Researcher: The target is a bacterial DUF7689 domain-containing protein: MESLVEVFGGLDYEPCGNNGLESGFEKIALYERDGRFEHAALQTSTGRWRSKMGEGPVIEHPSPESLADGMYGNPTILMRRRRG

The starting antibody Fv, numbered sequentially along each chain, is: VH: DVQLQESGPSLVKPSQTLSLTCSVTGDSKNNIFWSWIRKFPGNRLEYMGYVMFNGNAFYNPSLKSRISITRDTSKNQYYLDLNSVTTEDTATYYCANGDLDYWGQGTLVTVSA VL: DIVLTQSPATLSVTPGNSVSLSCRASQSIRDSLHWYQQKSHESPRLLIKYASELESGIPSRFRGRGRGTRFRLSINSVETEDFGMYFCQQSRSLLLTFGGGTKLEIK

Folding the sequences together gives this model.
């Protein structure tokens, strides 16, 4: 997971502790199971989140927590970057 | 707005476990990480780590063999345990949210025989 | 670890004069640099986030600037309530780090 923080850091993301919508920022949540990266959820412009469930459809959900303890593990790192 | 308050003993003997509680009140919506920070004599601040709502934690590597940060979401409380303390762990301990824009008032813990 | 070096360690100033405090990062942290004030017997108070964004309720005499590795906090016309410790903090990495602080004291 820490190496993924460096990868997303190269895309201007940085760690954050708030999953709410912040003006001028876009956010991702990184999911982990058994110490391995499993999934990234993307915050939409409304503050809801989008996830792609393997080869299934993209779903929209209210928070990273709403998919916690599911098939993709748990959100363990939240990151944000400035838009544009 | 969020209010945080630390509680626990002010004096701990060497080799014991330092245990503190952070009680969070107010609107904590969207704050999914809760942090512990300490300030040593001489004004050095050290980030100790965080815990998420689901119990997952990140620890400062310098502490990771001795530190545990846990939570009880039903009580909105977050706990710091620091094992095997020495006099070098004497500090003021703060809890804060993940972005460090809300801090508790801090509690001085002295480690002394 | 990202090391933040603050200078000077102590800054003596007469109220009414202006000052500038420095924070240098060991590697680029873009604008992920935040400034805190801490007075005696109080918790740290966030003044400025993201190098230049003034927090709500903070007087406009505080101003931050910088990007990359070099950052400054300016206080225009220092008031008596401004004396205390100032810390910079970076949020670029998962392990958050703080500068060693600058003590602002009355001359």
């Amino acid at each position: 997971m820490e190496s993924l923080v460096e990868v997303f850091g190269g895309l201007d993301y940085e760690p954050c502790g708030n999953n709410g919508l912040e003006s001028g920022f876009e956010k991702i949540a990184l999911y982990e199971r058994d110490g391995r990266f499993e999934h990234a959820a993307l915050q939409t412009s409304t503050g809801r989140w989008r996830s792609k469930m393997g080869e299934g459809p993209v779903i929209e959900h209210p928070s990273p927590e709403s998919l916690a303890d599911g098939m993709y593990g748990n959100p363990t790192i939240l990151m944000r970057r400035r838009r544009g | 707005d969020v209010q945080l308050q630390e509680s626990g003993p002010s004096l701990v003997k060497p080799s014991q476990t330092l245990s503190l509680t952070c009680s969070v009140t107010g609107d904590s919506k969207n704050n999914i990480f809760w942090s512990w920070i300490r300030k040593f004599p001489g004004n050095r601040l050290e980030y100790m780590g965080y815990v998420m709502f689901n119990g997952n934690a990140f620890y400062n590597p310098s502490l990771k063999s001795r530190i545990s940060i846990t939570r009880d979401t039903s009580k909105n409380q977050y706990y710091l345990d620091l094992n095997s303390v020495t006099t070098e762990d004497t500090a003021t301990y703060y809890c804060a949210n993940g972005d460090l824009d809300y801090w508790g008032q801090g509690t001085l813990v002295t480690v002394s025989a | 670890d990202i090391v933040l070096t603050q200078s000077p360690a102590t800054l003596s100033v007469t109220p009414g004069n202006s000052v500038s405090l420095s924070c240098r990062a060991s590697q680029s942290i873009r604008d992920s640099l935040h400034w805190y004030q801490q007075k005696s017997h109080e918790s740290p108070r966030l003044l400025i986030k993201y190098a230049s964004e003034l927090e709500s309720g903070i007087p406009s005499r505080f101003r931050g600037r910088g990007r990359g590795t070099r950052f400054r906090l300016s206080i225009n016309s220092v008031e008596t309530e401004d004396f205390g410790m100032y810390f910079c903090q970076q949020s670029r990495s998962l392990l958050l780090t703080f500068g060693g602080g600058t003590k602002l004291e009355i001359k």

Where does it sit?

Modeller: The heavy chain covers the target's Gly17 to Gly20 loop and the strand around Thr76. The light chain meets Asp12, Glu14, Pro15, Arg80 and Arg82. Every structure and effect here comes from a computed prediction of the interface, not from measurement.

Researcher: Light Glu53 in CDR-L2 forms a salt bridge with the target's Arg82. What does Glu53 to Ser do?

Modeller: Predicted binding is essentially unchanged, so the start stays. Serine makes no lasting contact, but light Tyr50 now lies against Arg82, perhaps compensating.

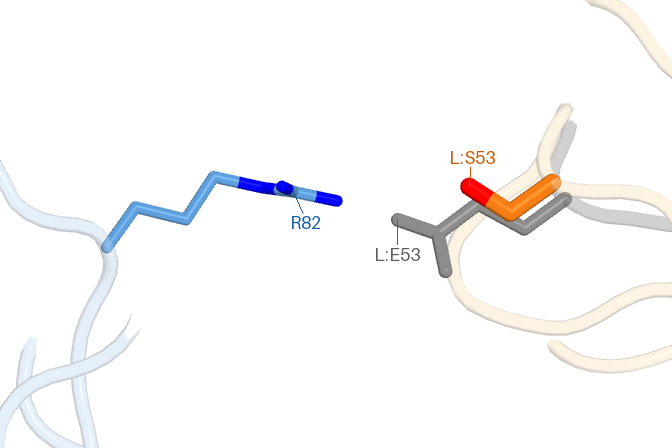
Light Glu53 to Ser beside Arg82, with the old side chain gray, the new one orange and target residues blue. In every panel, a dashed line is a polar contact in that particular model; the text follows the consensus of the predictions, so the two can differ.

Researcher: What about light Tyr50 to Asp with light Leu94 to Phe? The tyrosine hydrogen-bonds to the target's Glu14 and Arg80, and the leucine, in CDR-L3, touches Pro15 and Ile77.

Modeller: This variant scores level with the start and is not kept. Aspartate pairs with Arg80 but sits near the like-charged Glu14, which may cancel the benefit. Phenylalanine only grazes Pro15.

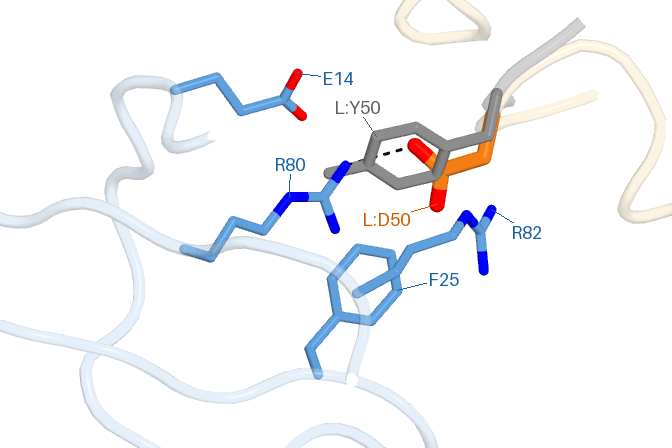
Light Tyr50 to Asp, with the target's Glu14, Phe25, Arg80 and Arg82.

Researcher: In CDR-H2, heavy Phe53 rests on the target's Glu65 and Pro75, and heavy Asn56 on Thr76. Suppose we take Phe53 to Ile and Asn56 to Tyr?

Modeller: Predicted binding is stronger, making this the best design so far. Isoleucine keeps only Glu65, and tyrosine stays on Thr76. With no new partners, the contacts don't explain the gain.

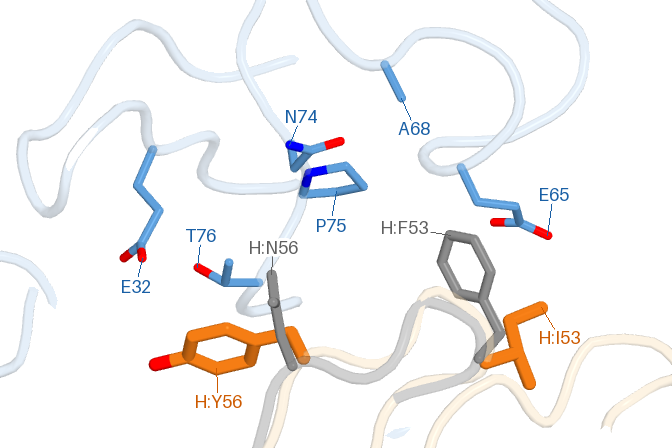
Heavy Phe53 to Ile and Asn56 to Tyr, near the target's Glu65, Pro75 and Thr76.

Researcher: Light Arg30 in CDR-L1 lies against the target's Asp12. How does Arg30 to Lys fare?

Modeller: It scores alongside the best design so far, so arginine stays. Lysine forms a salt bridge with Asp12, suggesting either positive side chain suits this spot.

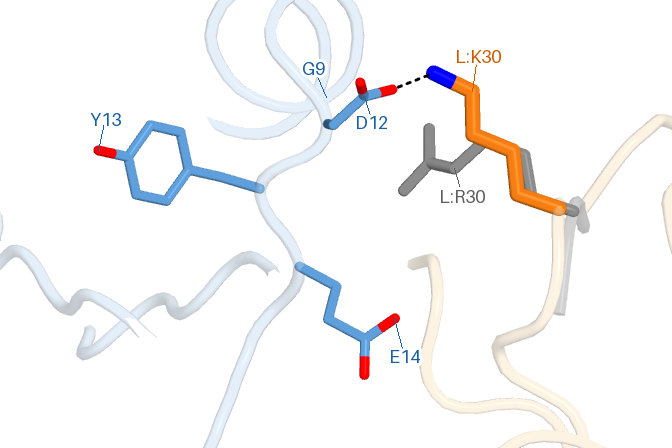
Light Arg30 to Lys, with the target's Gly9, Asp12, Tyr13 and Glu14.

Researcher: And heavy Asn30 to Lys, in CDR-H1? The asparagine touches the target's Gly20 and shares a backbone hydrogen bond with Asn19.

Modeller: That is predicted to weaken binding sharply, and is dropped. Both contacts vanish. A long, charged side chain may fit poorly where the backbones approach so closely.

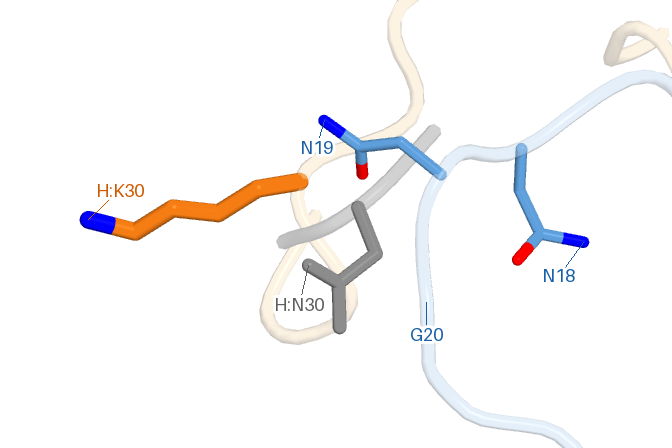
Heavy Asn30 to Lys, beside the target's Asn18, Asn19 and Gly20.

Researcher: Heavy Phe33 covers the target's Gly17, Thr76, Ile77 and Leu78. What happens with Phe33 to Met?

Modeller: Predicted binding holds steady, and phenylalanine stays. Methionine lies against Cys16 and Gly17 instead, so a flexible hydrophobic side chain apparently serves too.

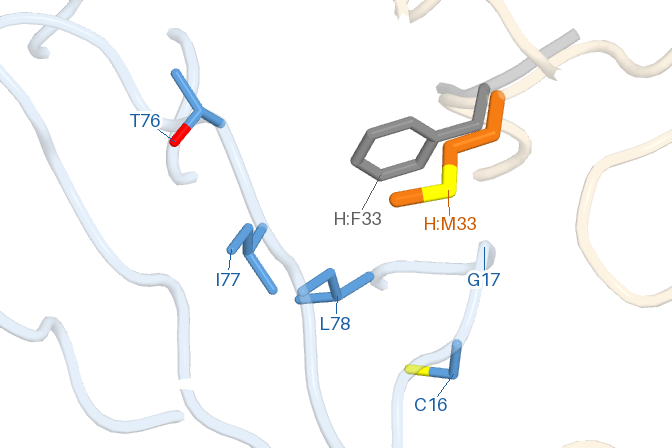
Heavy Phe33 to Met, among the target's Cys16, Gly17, Thr76, Ile77 and Leu78.

Researcher: Heavy Tyr56 touches the target's Thr76. What about Tyr56 to Ala?

Modeller: The prediction hardly moves, and tyrosine is retained. Alanine still reaches Thr76, so the ring seems to add little in this design.

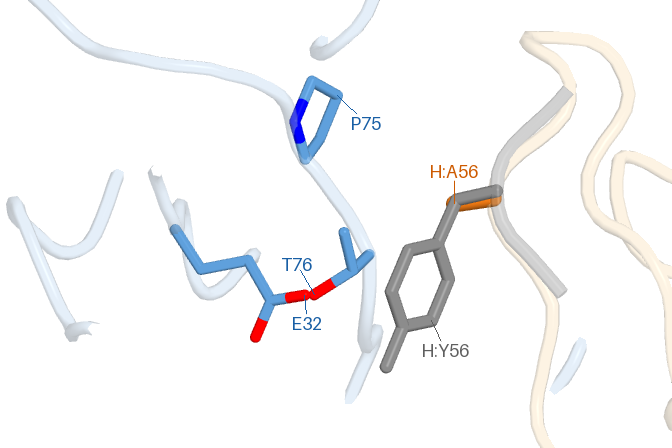
Heavy Tyr56 to Ala, with the target's Glu32, Pro75 and Thr76.

Researcher: Consider heavy Asn30 to Arg with light Tyr50 to Phe. The asparagine meets the target's Asn19 and Gly20, while the tyrosine hydrogen-bonds to Glu14 and Arg80.

Modeller: The pair scores below the best design so far and is set aside. Arginine preserves the loop contacts. Phenylalanine lies against Glu14, Phe25 and Arg80 but lacks the hydroxyl for hydrogen bonding. That loss is a plausible cause, though either substitution could be responsible.

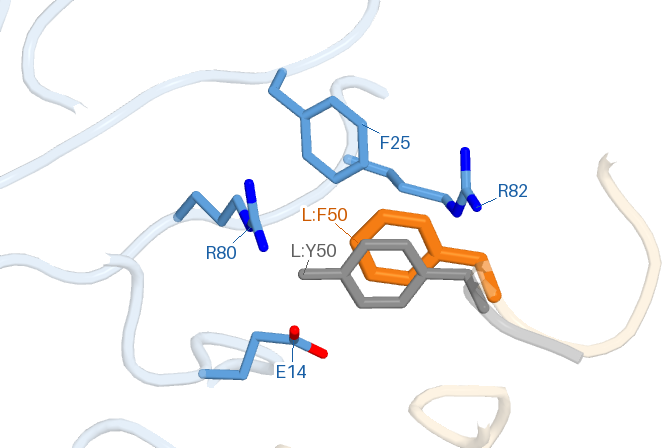
Light Tyr50 to Phe, with the target's Glu14, Phe25, Arg80 and Arg82.

Researcher: What of heavy Asn54 to Leu, light Ile29 to Arg and light Leu96 to Tyr? Asn54 hydrogen-bonds to the backbone of the target's Pro75, and the others have no lasting contact.

Modeller: Together they are predicted to strengthen binding, and all are carried forward. Leu54 rests on Pro75, Tyr96 reaches Pro15, and Arg29 makes no stable contact. Heavy Tyr56 gains a hydrogen bond to Asn74, while heavy Tyr50 and Met52 lose contacts. Covering the prolines' nonpolar rings may help, but no substitution is isolated.

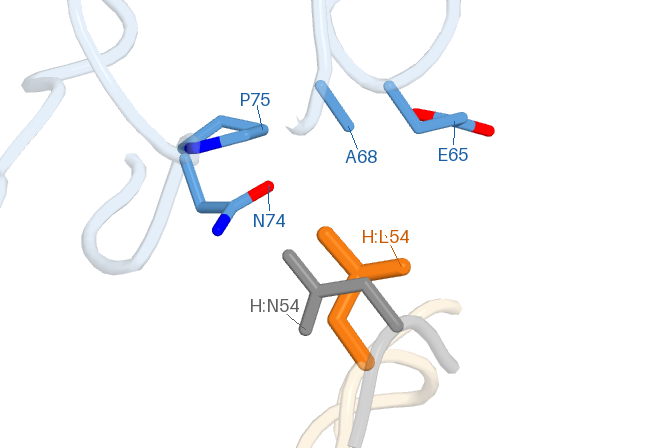
Heavy Asn54 to Leu, near the target's Glu65, Ala68, Asn74 and Pro75.

Researcher: Now take heavy Leu54 to Gln, heavy Asp99 to Asn and light Arg92 to Lys. Leu54 touches the target's Pro75. Asp99, in CDR-H3, pairs with Arg80 and hydrogen-bonds to Gly17's backbone, and Arg92 to Gly9's.

Modeller: Predicted binding is much weaker, so none is kept. Gln54 hydrogen-bonds to Pro75's backbone, and Lys92 only brushes the target. Asn99 keeps the Gly17 bond but, being neutral, loses the salt bridge, which may account for part of the drop.

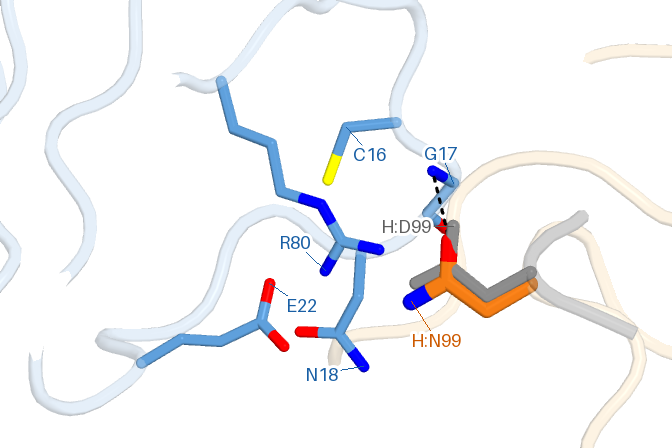
Heavy Asp99 to Asn, with the target's Gly17, Glu22 and Arg80.

Researcher: How about heavy Phe33 to Val, light Ser91 to Asn and light Leu94 to Met? Phe33 covers the target's Gly17, Ile77 and Leu78, Ser91 hydrogen-bonds to Glu14, and Leu94 touches Pro15.

Modeller: The variant scores about even with the best design so far, which stands. Valine keeps only Gly17, asparagine bonds to Pro15's backbone, and methionine spans Val5, Pro15 and Ile77. New salt bridges, light Arg29 with Glu14 and light Arg92 with Glu6, may help offset the losses.

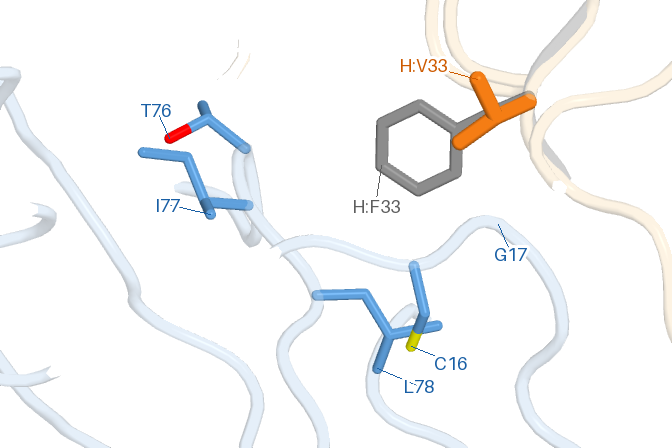
Heavy Phe33 to Val, with the target's Gly17, Ile77 and Leu78.

Researcher: On the heavy chain, what follows from Asn30 to Met, Ile53 to Pro and Gly98 to Asp? Asn30 meets the target's Asn19 and Gly20, Ile53 touches Glu65, and Gly98 skims Gly17.

Modeller: This scores far below the best design so far and is discarded. The antibody shifts position, with Met30 and Pro53 disengaged and Asp98 against Gly17. Proline's rigidity or the added bulk at 30 or 98 could be responsible.

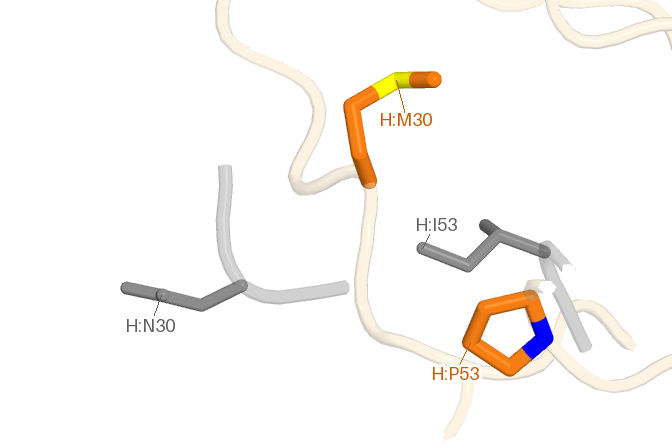
Heavy Asn30 to Met and Ile53 to Pro, with the old binder laid onto the new pose and no target residue close enough to draw.

Researcher: And heavy Asn30 to Gln, heavy Ile32 to Ser and light Tyr50 to Gly? The heavy residues form backbone hydrogen bonds with the target's Asn19 and Gly17 respectively, and Tyr50 bonds to Glu14 and Arg80.

Modeller: Predicted binding is far weaker, and the variant is dropped. Both backbone bonds survive, and Ser32 adds a hydrogen bond to Asn19. But Gly50 loses the target, and heavy Asp99 loses its salt bridge. Leaving Arg80 without these partners may be costly, though the substitutions cannot be separated.

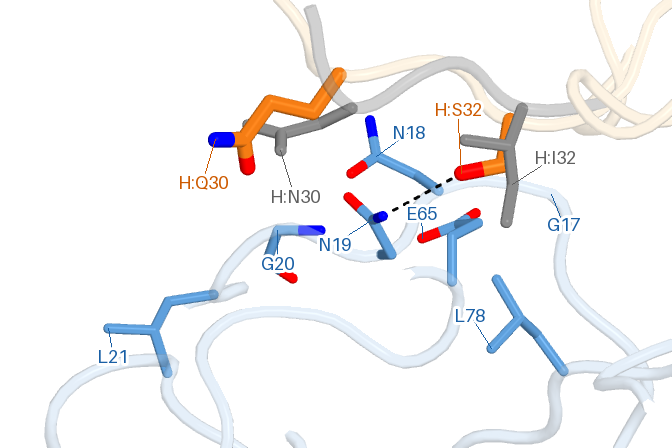
Heavy Asn30 to Gln and Ile32 to Ser, along the target's Gly17, Asn19 and Gly20.

Researcher: Light Ser93 just brushes the target's Pro15. What does Ser93 to Thr do?

Modeller: It is predicted to strengthen binding and is kept. Threonine also only skims Pro15, while heavy Tyr56 newly touches Glu32. The branched side chain might steady CDR-L3, but the local contacts offer no explanation.

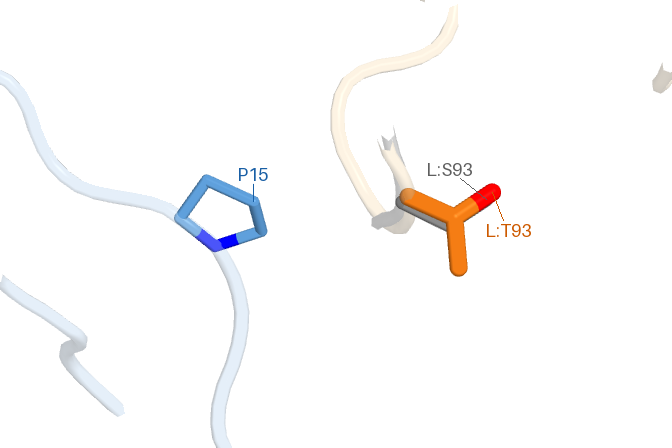
Light Ser93 to Thr, beside the target's Pro15.

Researcher: What about heavy Leu54 to Phe, heavy Asp99 to His and light Asp31 to Tyr? Leu54 touches the target's Ala68, Asn74 and Pro75, while Asp99 pairs with Arg80 and Asp31 with Arg82.

Modeller: Predicted binding is much weaker, and they are not adopted. No reliable arrangement of the complex emerges, so new contacts cannot be read. Removing negative charges opposite the arginines is a possible cause, as is the extra bulk.

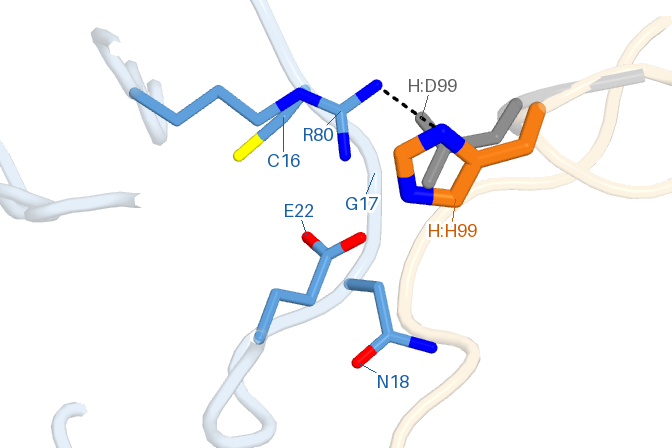
Heavy Asp99 to His, with the target's Gly17, Glu22 and Arg80.

Researcher: Which design is best overall?

Modeller: The one with heavy Ile53, Leu54 and Tyr56 and light Arg29, Thr93 and Tyr96. It scores far above the start, with a confidently predicted interface: VH: DVQLQESGPSLVKPSQTLSLTCSVTGDSKNNIFWSWIRKFPGNRLEYMGYVMILGYAFYNPSLKSRISITRDTSKNQYYLDLNSVTTEDTATYYCANGDLDYWGQGTLVTVSA VL: DIVLTQSPATLSVTPGNSVSLSCRASQSRRDSLHWYQQKSHESPRLLIKYASELESGIPSRFRGRGRGTRFRLSINSVETEDFGMYFCQQSRTLLYTFGGGTKLEIK

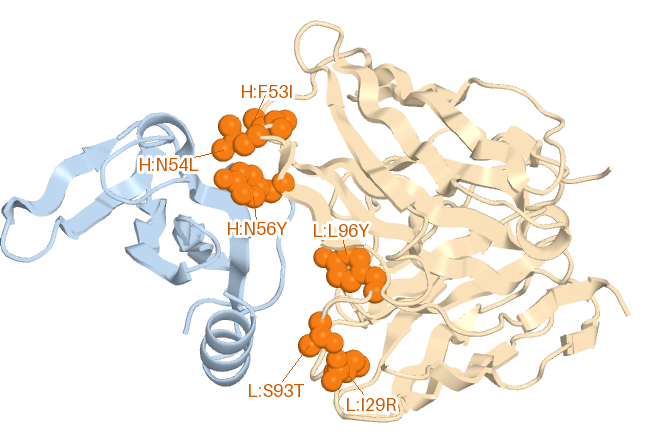
The final complex, with the target pale blue, the binder pale orange and side chains that differ from the start as orange spheres.

Researcher: So what does this target want?

Modeller: The predictions favor backbone pairing with its Gly17 to Gly20 loop through heavy Asn30 and Ile32. They favor an acidic heavy Asp99 facing Arg80, and a side chain at light 50 that can hydrogen-bond or pair with that arginine. Nonpolar cover for Pro75 and Pro15, from heavy Leu54 and light Tyr96, also appears helpful, and threonine beats serine at light 93.

Heavy 33 tolerates other hydrophobic residues, light 30 takes either arginine or lysine opposite Asp12, and light Glu53's salt bridge seems dispensable. The predictions argue against longer side chains at heavy 30, removing the charge at heavy 99, and phenylalanine or glycine at light 50, although only lysine at heavy 30 is shown to be unfavorable on its own.